Researcher: The target is MoaD, a subunit of molybdopterin synthase, from an unclassified Nocardiopsis: MRVTVHLTSVLRVDAEGATHVPLEVEDGTELRGVLDALAARHPGLDRRIRDEQGALRRYVNVFVDQDECRSVGGLEAPVHDGSDVRLLPSVAGG

The starting binder is a nanobody: QVQLQESGGGLVQAGGSLRLSCAASGSFSDDDQMGWYRQAPGKQREFVAISYDGLSLYAGSVKGRFTISRDNAKNTVYLQMNSLEPEDTAVYYCNVVFGPGGYWGQGTQVTVSA

In silico complex, binder last:
């Protein structure tokens, strides 16, 4: 299935300036798997999104389509073919 | 450096409405993130609403009751809060993510009485 990750301006520096990252993942993949695929393509980006234990950073909001992921399972949130995943940090990371 | 000034907080009874404003210094476009977070006493700061890339995105607990909007000509983001409940009581913080930085205001108190 195809998933598009959208990056705000603060994250684009860690993705070589990309505004979005198209990803191909297996059907039934959850948000964690999408972020893992993103990290494989842009490893530096993942440090801005997840901590050393693999949890989402406190002030990073991830939306699967119109749903903030924490309201629909966090890293286990379901993702669908053609979903837009938006990464919205509220604090600039180091 | 971006400076943020929140206003519009106050005391309101349950079922009431308030409109928060946050004026930002600088020049912002639609693909810059502007939003609101809140912190209740003894709790961690939580997401409320974000305006980004022509979209308005909300926490599940406020969806349908709160509306975020922005006026890019004034570099101002608004939060219209309707059907307020006592659990909405918190300090509300404006947040802007611009270029390499994220910026926070000092907060405005919203208190909802039963």
């Amino acid at each position: 299935m195809r998933v598009t990750v959208h990056l705000t301006s603060v994250l684009r520096v860690d993705a070589e300036g990309a505004t979005h990252v198209p990803l191909e993942v297996e059907d039934g993949t959850e948000l964690r798997g999408v972020l893992d695929a993103l990290a494989a393509r842009h490893p530096g980006l993942d440090r801005r999104i997840r901590d050393e234990q693999g949890a989402l950073r406190r002030y990073v909001n991830v939306f699967v389509d119109q749903d903030e992921c924490r309201s629909v399972g966090g890293l286990e949130a379901p993702v669908h073919d053609g979903s837009d995943v938006r990464l919205l940090p509220s604090v600039a990371g180091g | 450096q971006v400076q943020l000034q929140e206003s519009g907080g106050g005391l309101v009874q349950a079922g009431g409405s308030l409109r928060l404003s946050c004026a930002a210094s600088g020049s912002f476009s639609d693909d810059d993130q502007m939003g609101w977070y809140r912190q209740a006493p003894g709790k961690q700061r939580e997401f409320v609403a974000i305006s980004y890339d022509g979209l308005s995105l909300y926490a599940g607990s406020v969806k349908g009751r709160f509306t975020i909007s922005r006026d890019n000509a004034k570099n101002t983001v608004y939060l219209q809060m309707n059907s307020l409940e006592p659990e909405d009581t918190a300090v509300y913080y404006c947040n802007v993510v611009f270029g390499p930085g994220g910026y926070w205001g000092q907060g405005t108190q919203v208190t909802v009485s039963a």

Where do they meet?

Modeller: The site spans the target's strand residues H6, L7, N61, F63, R86, L88 and P89, helical residues S9, V10, R12 and V13, and loop residues T8, R58, D65 to E68 and S90 to A92. Numbering is sequential along each chain, without an antibody scheme. All structures and outcomes here are computed, and none is measured.

Researcher: Take Y52→W + P100→L. In CDR2, Y52 rests against the target's T8 and L88, while P100 in CDR3 only grazes V10 and A92.

Modeller: Predicted affinity rises, making this the current lead. W52 keeps the old contacts and adds the target's R86, and L100 settles against V10. Both plausibly bury more surface, though their shares cannot be separated.

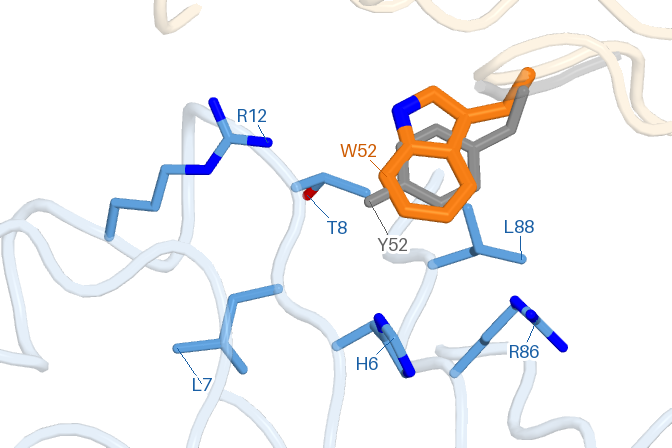
Y52→W near the target's T8, R86 and L88, with the old side chain gray, the new one orange and target residues blue. In every panel, a dashed line is a polar contact in that particular model; only those that persist from model to model count as bonds in the text.

Researcher: What about G99→K + G102→N in CDR3? The backbone of G99 hydrogen-bonds to the target's S9, and G102 skims S90 and A92.

Modeller: Computed binding goes down sharply. N102 meets the target's V91, but K99 finds no stable partner, and the binder's Q33 loses its hydrogen bond to the backbone of P89. Replacing one or both glycines may distort the loop.

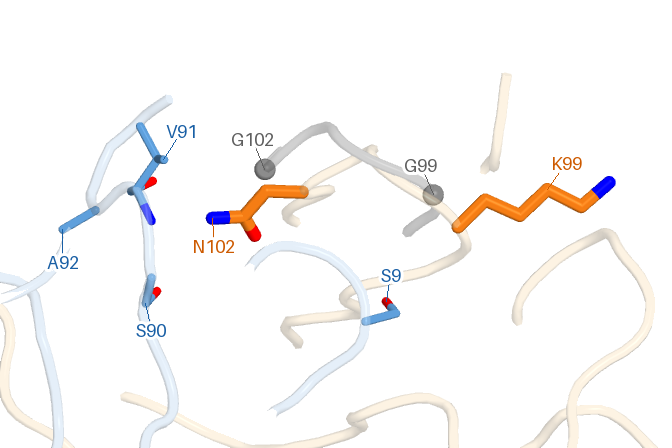
G99→K + G102→N with the target's S9, S90, V91 and A92.

Researcher: And G102→A alone, at that same light contact?

Modeller: Predicted affinity is about level, so the lead stays. The new methyl touches the target's V91 and A92, but the binder's L100 leaves V10, so gains and losses may cancel.

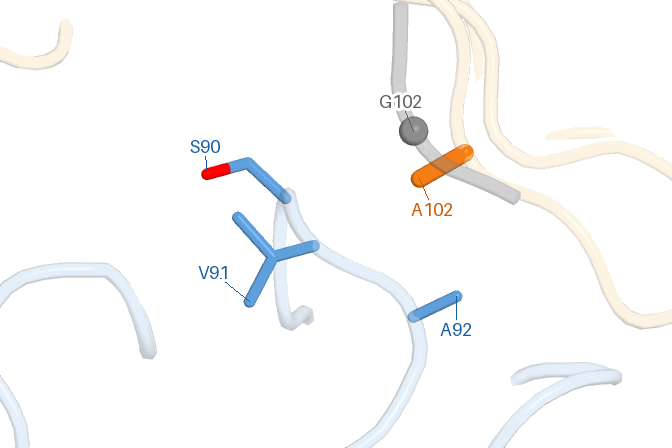
G102→A beside the target's S90, V91 and A92.

Researcher: How does Y58→M + N95→Y fare? The binder's Y58 in CDR2 brushes the target's F63 and E68, and N95 in CDR3 hydrogen-bonds to the backbone of S90.

Modeller: It is a poorer predicted binder. M58 remains peripheral, while Y95 bonds to the backbone of the target's V91 instead. The long ring may fit less well than asparagine, but either substitution could be responsible.

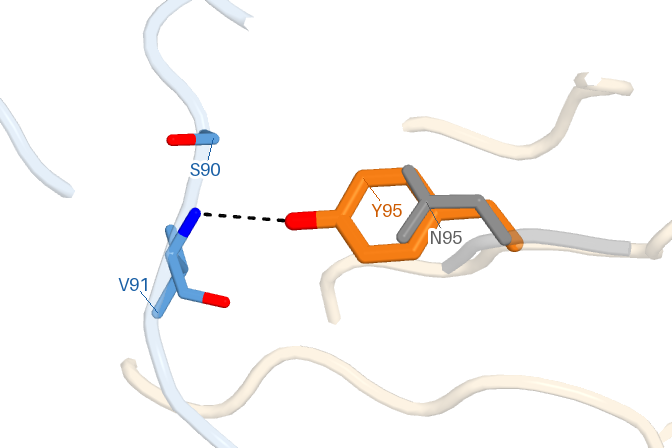
N95→Y near the target's S90 and V91.

Researcher: Consider W52→T, where tryptophan covers the target's T8, R86 and L88.

Modeller: By the model, that is less likely to bind. Threonine retains only L88, which suggests that this patch needs a broad side chain to span it.

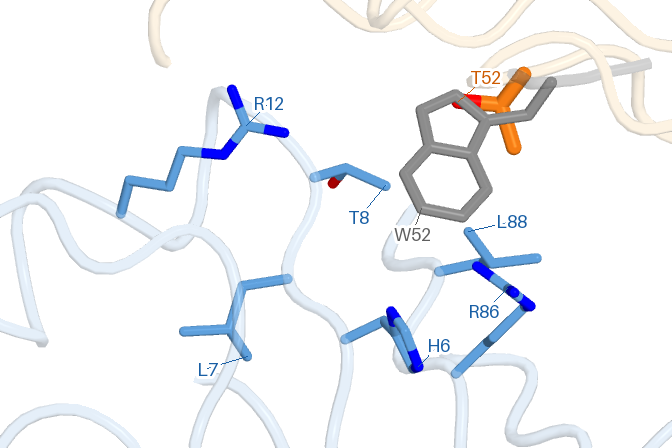
W52→T with the target's T8, R86 and L88.

Researcher: L55, also in CDR2, leans on the target's R86. What does L55→S do?

Modeller: Predicted affinity falls steeply, and the model cannot place the binder reliably. With no contacts to read, I can only infer that leucine covers the hydrocarbon stem of the arginine in a way that small, polar serine cannot.

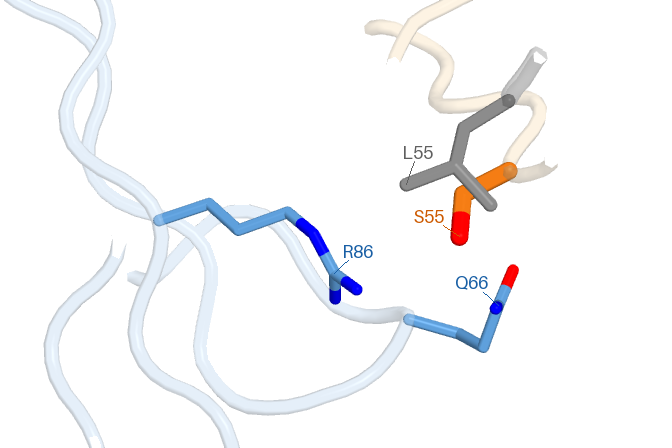
L55→S near the target's Q66 and R86.

Researcher: And Y58→F, at the binder's faint contact with the target's F63 and E68?

Modeller: Computed binding hardly moves, and the lead is unchanged. Phenylalanine sits just as loosely, so the tyrosine hydroxyl appears to contribute little.

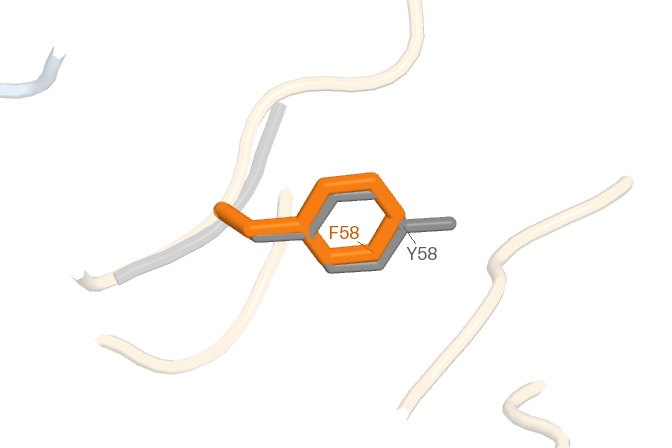
Y58→F, with no target residue close enough to draw.

Researcher: What comes of L57→F in CDR2? The leucine lies against the target's F63.

Modeller: Predicted affinity stays about the same, so leucine remains. The ring reaches the target's R86 and L88 as well as F63. However, the binder's Q33 and Y37 lose contact with T8 and Y59 respectively, and its K63 loses a hydrogen bond to the backbone of Q66, perhaps offsetting the gain.

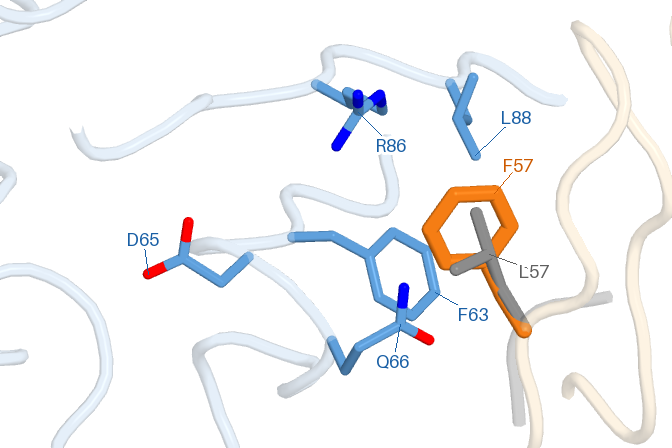
L57→F among the target's F63, R86 and L88.

Researcher: F98 in CDR3 has no lasting contact with the target. What happens with F98→K?

Modeller: This is a better predicted binder and becomes the current lead. K98 has no stable partner either, although the binder's Q33 gains a hydrogen bond to the target's T8, and L57 reaches L88. The effect seems indirect, and the contacts do not establish its cause.

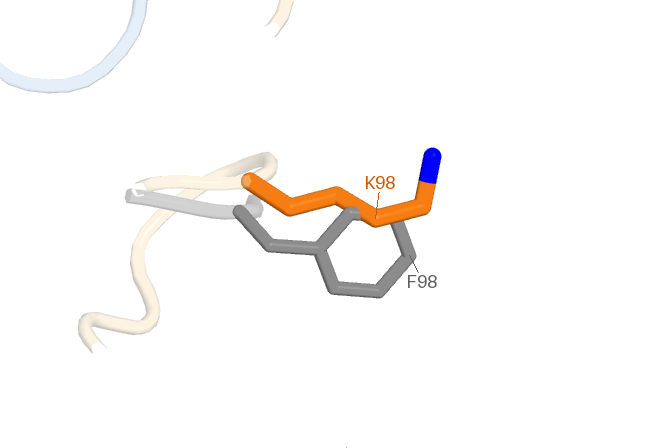
F98→K, with no target residue within drawing range.

Researcher: Take D31→P + N95→D. D31 in CDR1 forms a salt bridge with the target's R12, and N95 bonds to the backbone of S90.

Modeller: The design is far less likely to bind, by the model. Neither new residue holds on to the target, and the nanobody shifts position. Proline has no charge to pair with R12, and aspartate lacks asparagine's hydrogen-bond donor, so both losses may count.

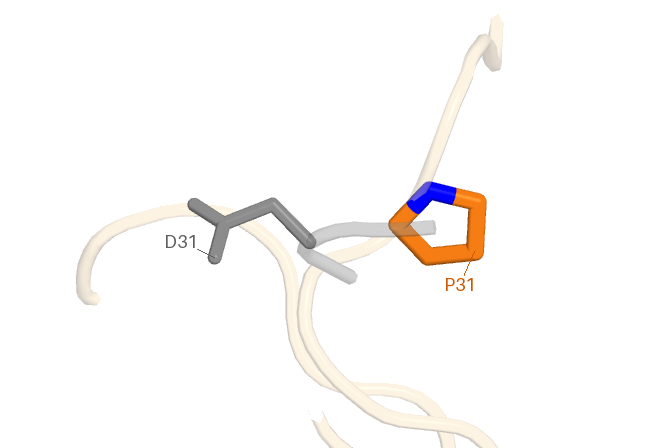
D31→P, with the old binder laid onto the new pose and no target residue near enough to draw.

Researcher: What does G102→A do with K98 present? The glycine now just skims the target's A92.

Modeller: Computed binding drops a long way. Alanine only grazes the target's V91, and the binder's Q33 loses its hydrogen bonds to T8 and the backbone of P89. Since this substitution was neutral earlier, its effect seems to depend on the surrounding loop.

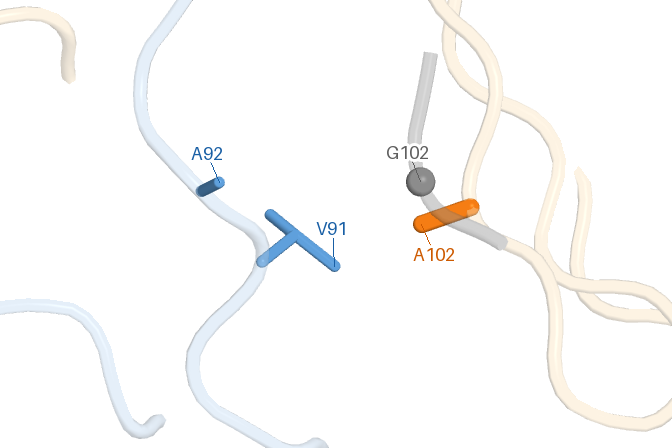
G102→A beside the target's V91 and A92.

Researcher: How about L57→Y + G101→R? L57 contacts the target's F63 and L88, while G101 in CDR3 lightly touches A92.

Modeller: That is a much poorer predicted binder. Y57 keeps both contacts and hydrogen-bonds to the target's R86, but the binder's L55 loses its hold on that arginine, and R101 finds no partner. The hydroxyl may disturb the packing, or the loop may need its glycine.

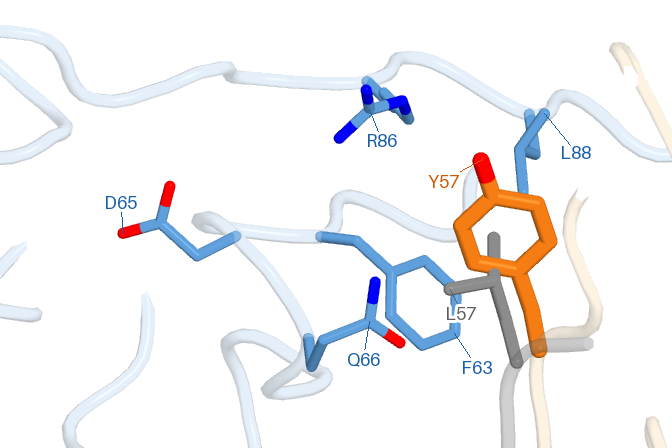
L57→Y with the target's F63, R86 and L88.

Researcher: And L57→Q, against the same F63 and L88 of the target?

Modeller: Predicted affinity falls heavily, and no trustworthy binding arrangement emerges. A polar amide is probably a poor match for those hydrophobic side chains, because burying it sacrifices its hydrogen bonds to water.

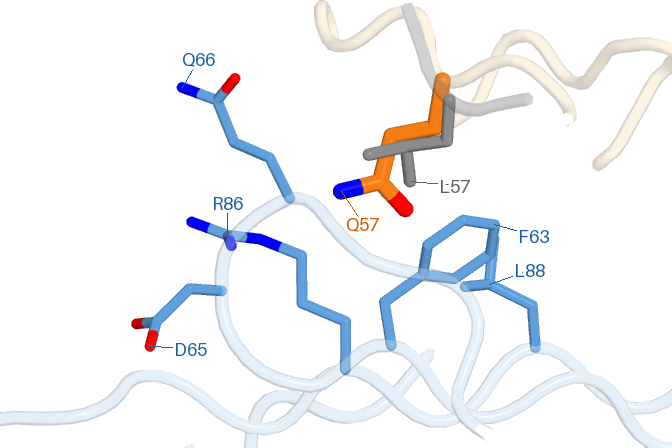
L57→Q near the target's F63 and L88.

Researcher: Consider L57→F + G102→A. The leucine still meets the target's F63 and L88, and the glycine brushes A92.

Modeller: Computed binding goes up, and the pair joins the current lead. F57 spans the target's F63, R86 and L88, and A102 fits against V91 and A92. CDR3 also engages the target's helix: V97 contacts V10, G99 forms a backbone-to-backbone hydrogen bond with V10, and L100 reaches V13. Neither substitution helped alone, so they may work together, although L57→F alone was assessed only without K98.

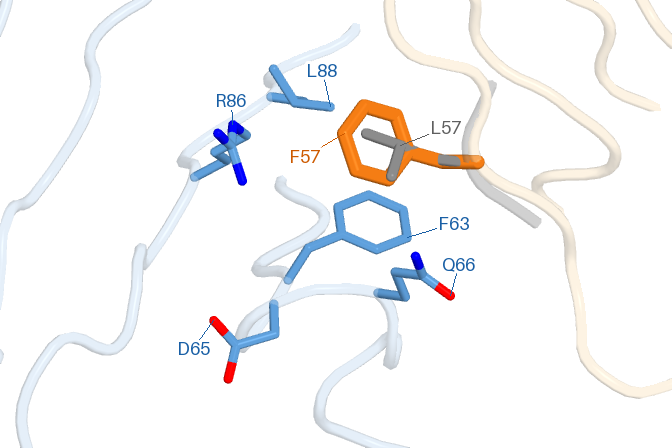
L57→F among the target's F63, R86 and L88.

Researcher: What of D53→N, at a CDR2 position with no regular target contact?

Modeller: Predicted affinity is essentially unchanged, and the lead keeps D53. Asparagine also stays clear of the target, so the charge here seems unimportant. The binder's Y37 gains a hydrogen bond to the target's N61 without evident benefit.

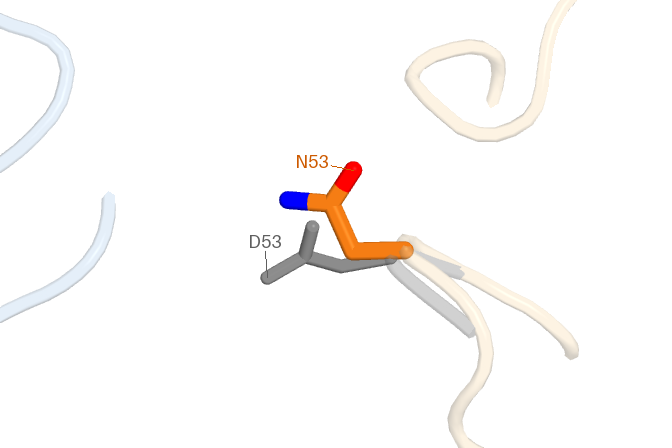
D53→N, with no target residue close enough to show.

Researcher: And D31→A, at the salt bridge to the target's R12?

Modeller: The model makes it less likely to bind. Alanine offers R12 nothing, and the binder's G99 and L100 lose their links to V10 and V13. The salt bridge probably helps hold the nanobody against this helix.

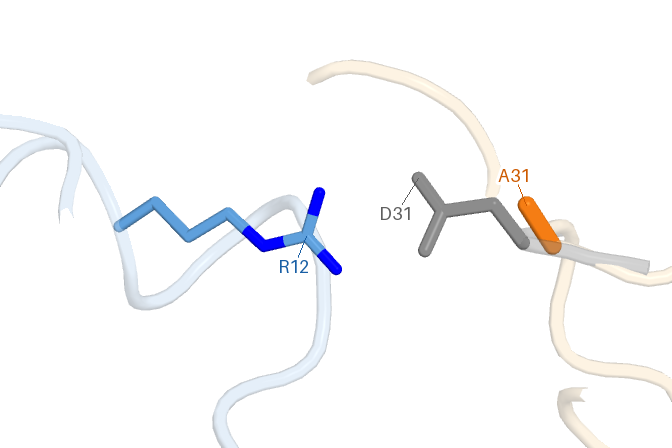
D31→A opposite the target's R12.

Researcher: Take F57→Y + G99→S. F57 covers the target's F63, R86 and L88, and the backbone of G99 bonds to S9 and V10.

Modeller: Computed binding goes down greatly. S99 keeps the bond to the target's S9 and presses against it, but loses the bond to V10. Y57 hydrogen-bonds to R86, and again the binder's L55 comes away from that arginine. The repetition casts suspicion on the hydroxyl, though tyrosine has come with a glycine substitution each time.

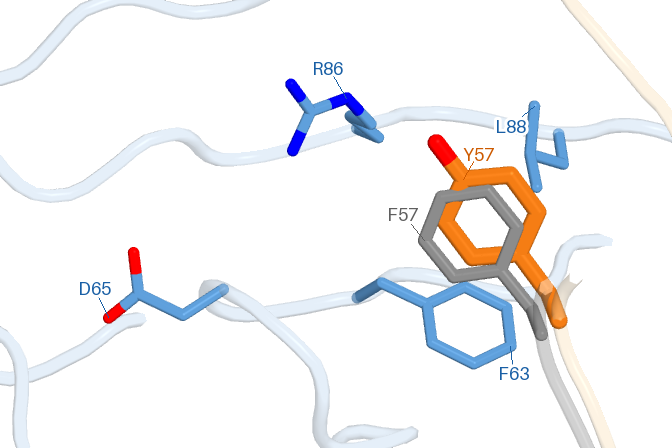
F57→Y with the target's F63, R86 and L88.

Researcher: S29 in CDR1 makes no consistent contact with the target. What does S29→F give?

Modeller: It is about as good a predicted binder as the lead, which stays. The ring finds no partner, and a hydrophobic group presumably adds little when it has nothing to cover.

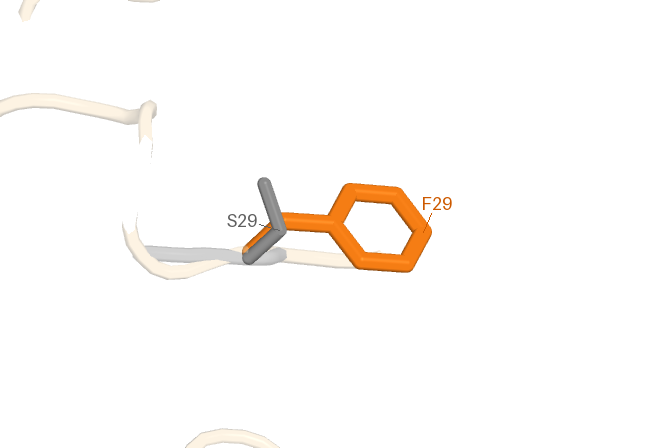
S29→F, with no target residue near enough to show.

Researcher: What about G99→R, where the glycine backbone bonds to the target's S9 and V10?

Modeller: Predicted affinity falls. Arginine keeps the bond to S9 and lies against it, but the bond to V10 disappears, as does the contact between the binder's L100 and the target's V13. Lysine, serine and arginine all appear in poorer predicted binders, and only arginine appears alone. Glycine probably allows a close backbone approach that side chains hinder.

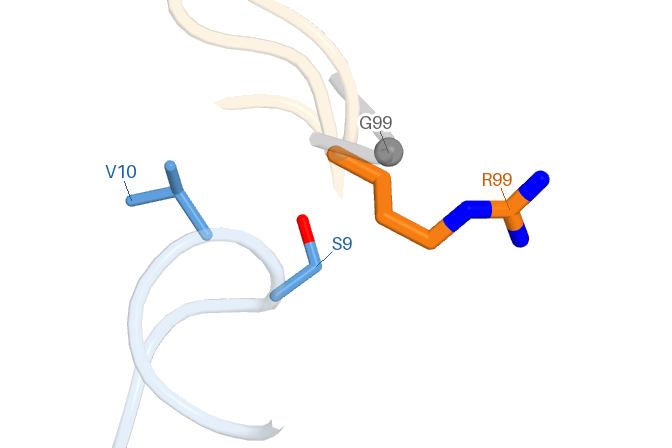
G99→R beside the target's S9 and V10.

Researcher: Which design is best overall?

Modeller: The one carrying Y52→W + L57→F + F98→K + P100→L + G102→A. Its predicted affinity is far above that of the starting nanobody, and its interface is modelled with confidence.

Its sequence is: QVQLQESGGGLVQAGGSLRLSCAASGSFSDDDQMGWYRQAPGKQREFVAISWDGLSFYAGSVKGRFTISRDNAKNTVYLQMNSLEPEDTAVYYCNVVKGLGAYWGQGTQVTVSA

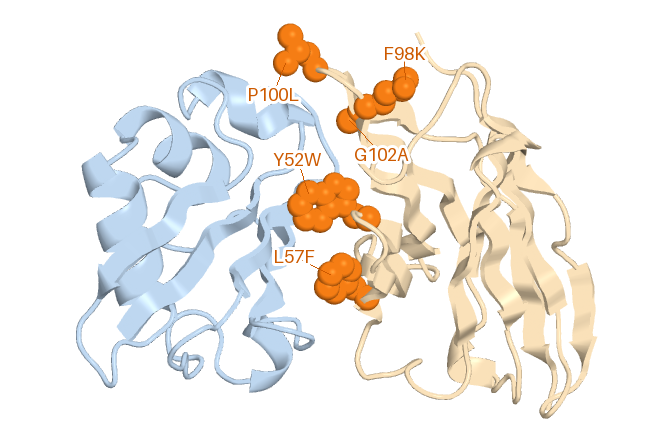
The whole final complex, with the target pale blue, the binder pale orange and the side chains that differ from the start as orange spheres.

Researcher: What does this target want from a binder?

Modeller: The predictions favor broad, nonpolar coverage of the target's F63, R86 and L88 by CDR2, with a large aromatic at 52, leucine at 55 and phenylalanine at 57, the last paired with alanine at 102. Along the target's helix, they favor aspartate at 31 opposite R12 and glycine at 99 for backbone bonds to S9 and V10, with L100 nearby on V13.

The binder's N95 and W104 hydrogen-bond to the backbone of the target's S90, and Q33 to that of P89. In the framework, F47 covers the target's N61, F63 and E68, and K63 pairs with D67. Of these binder residues, only N95 was varied, and never alone. Lysine is favored over phenylalanine at 98 despite making no steady contact, while the single substitutions at 29, 53 and 58 make little difference.

The predictions argue against small or polar side chains at 52, 55 and 57, losing the charge at 31, and replacing G99. They also discourage judging a substitution apart from its surroundings, since G102→A appears in designs whose computed binding is unchanged, much lower and higher.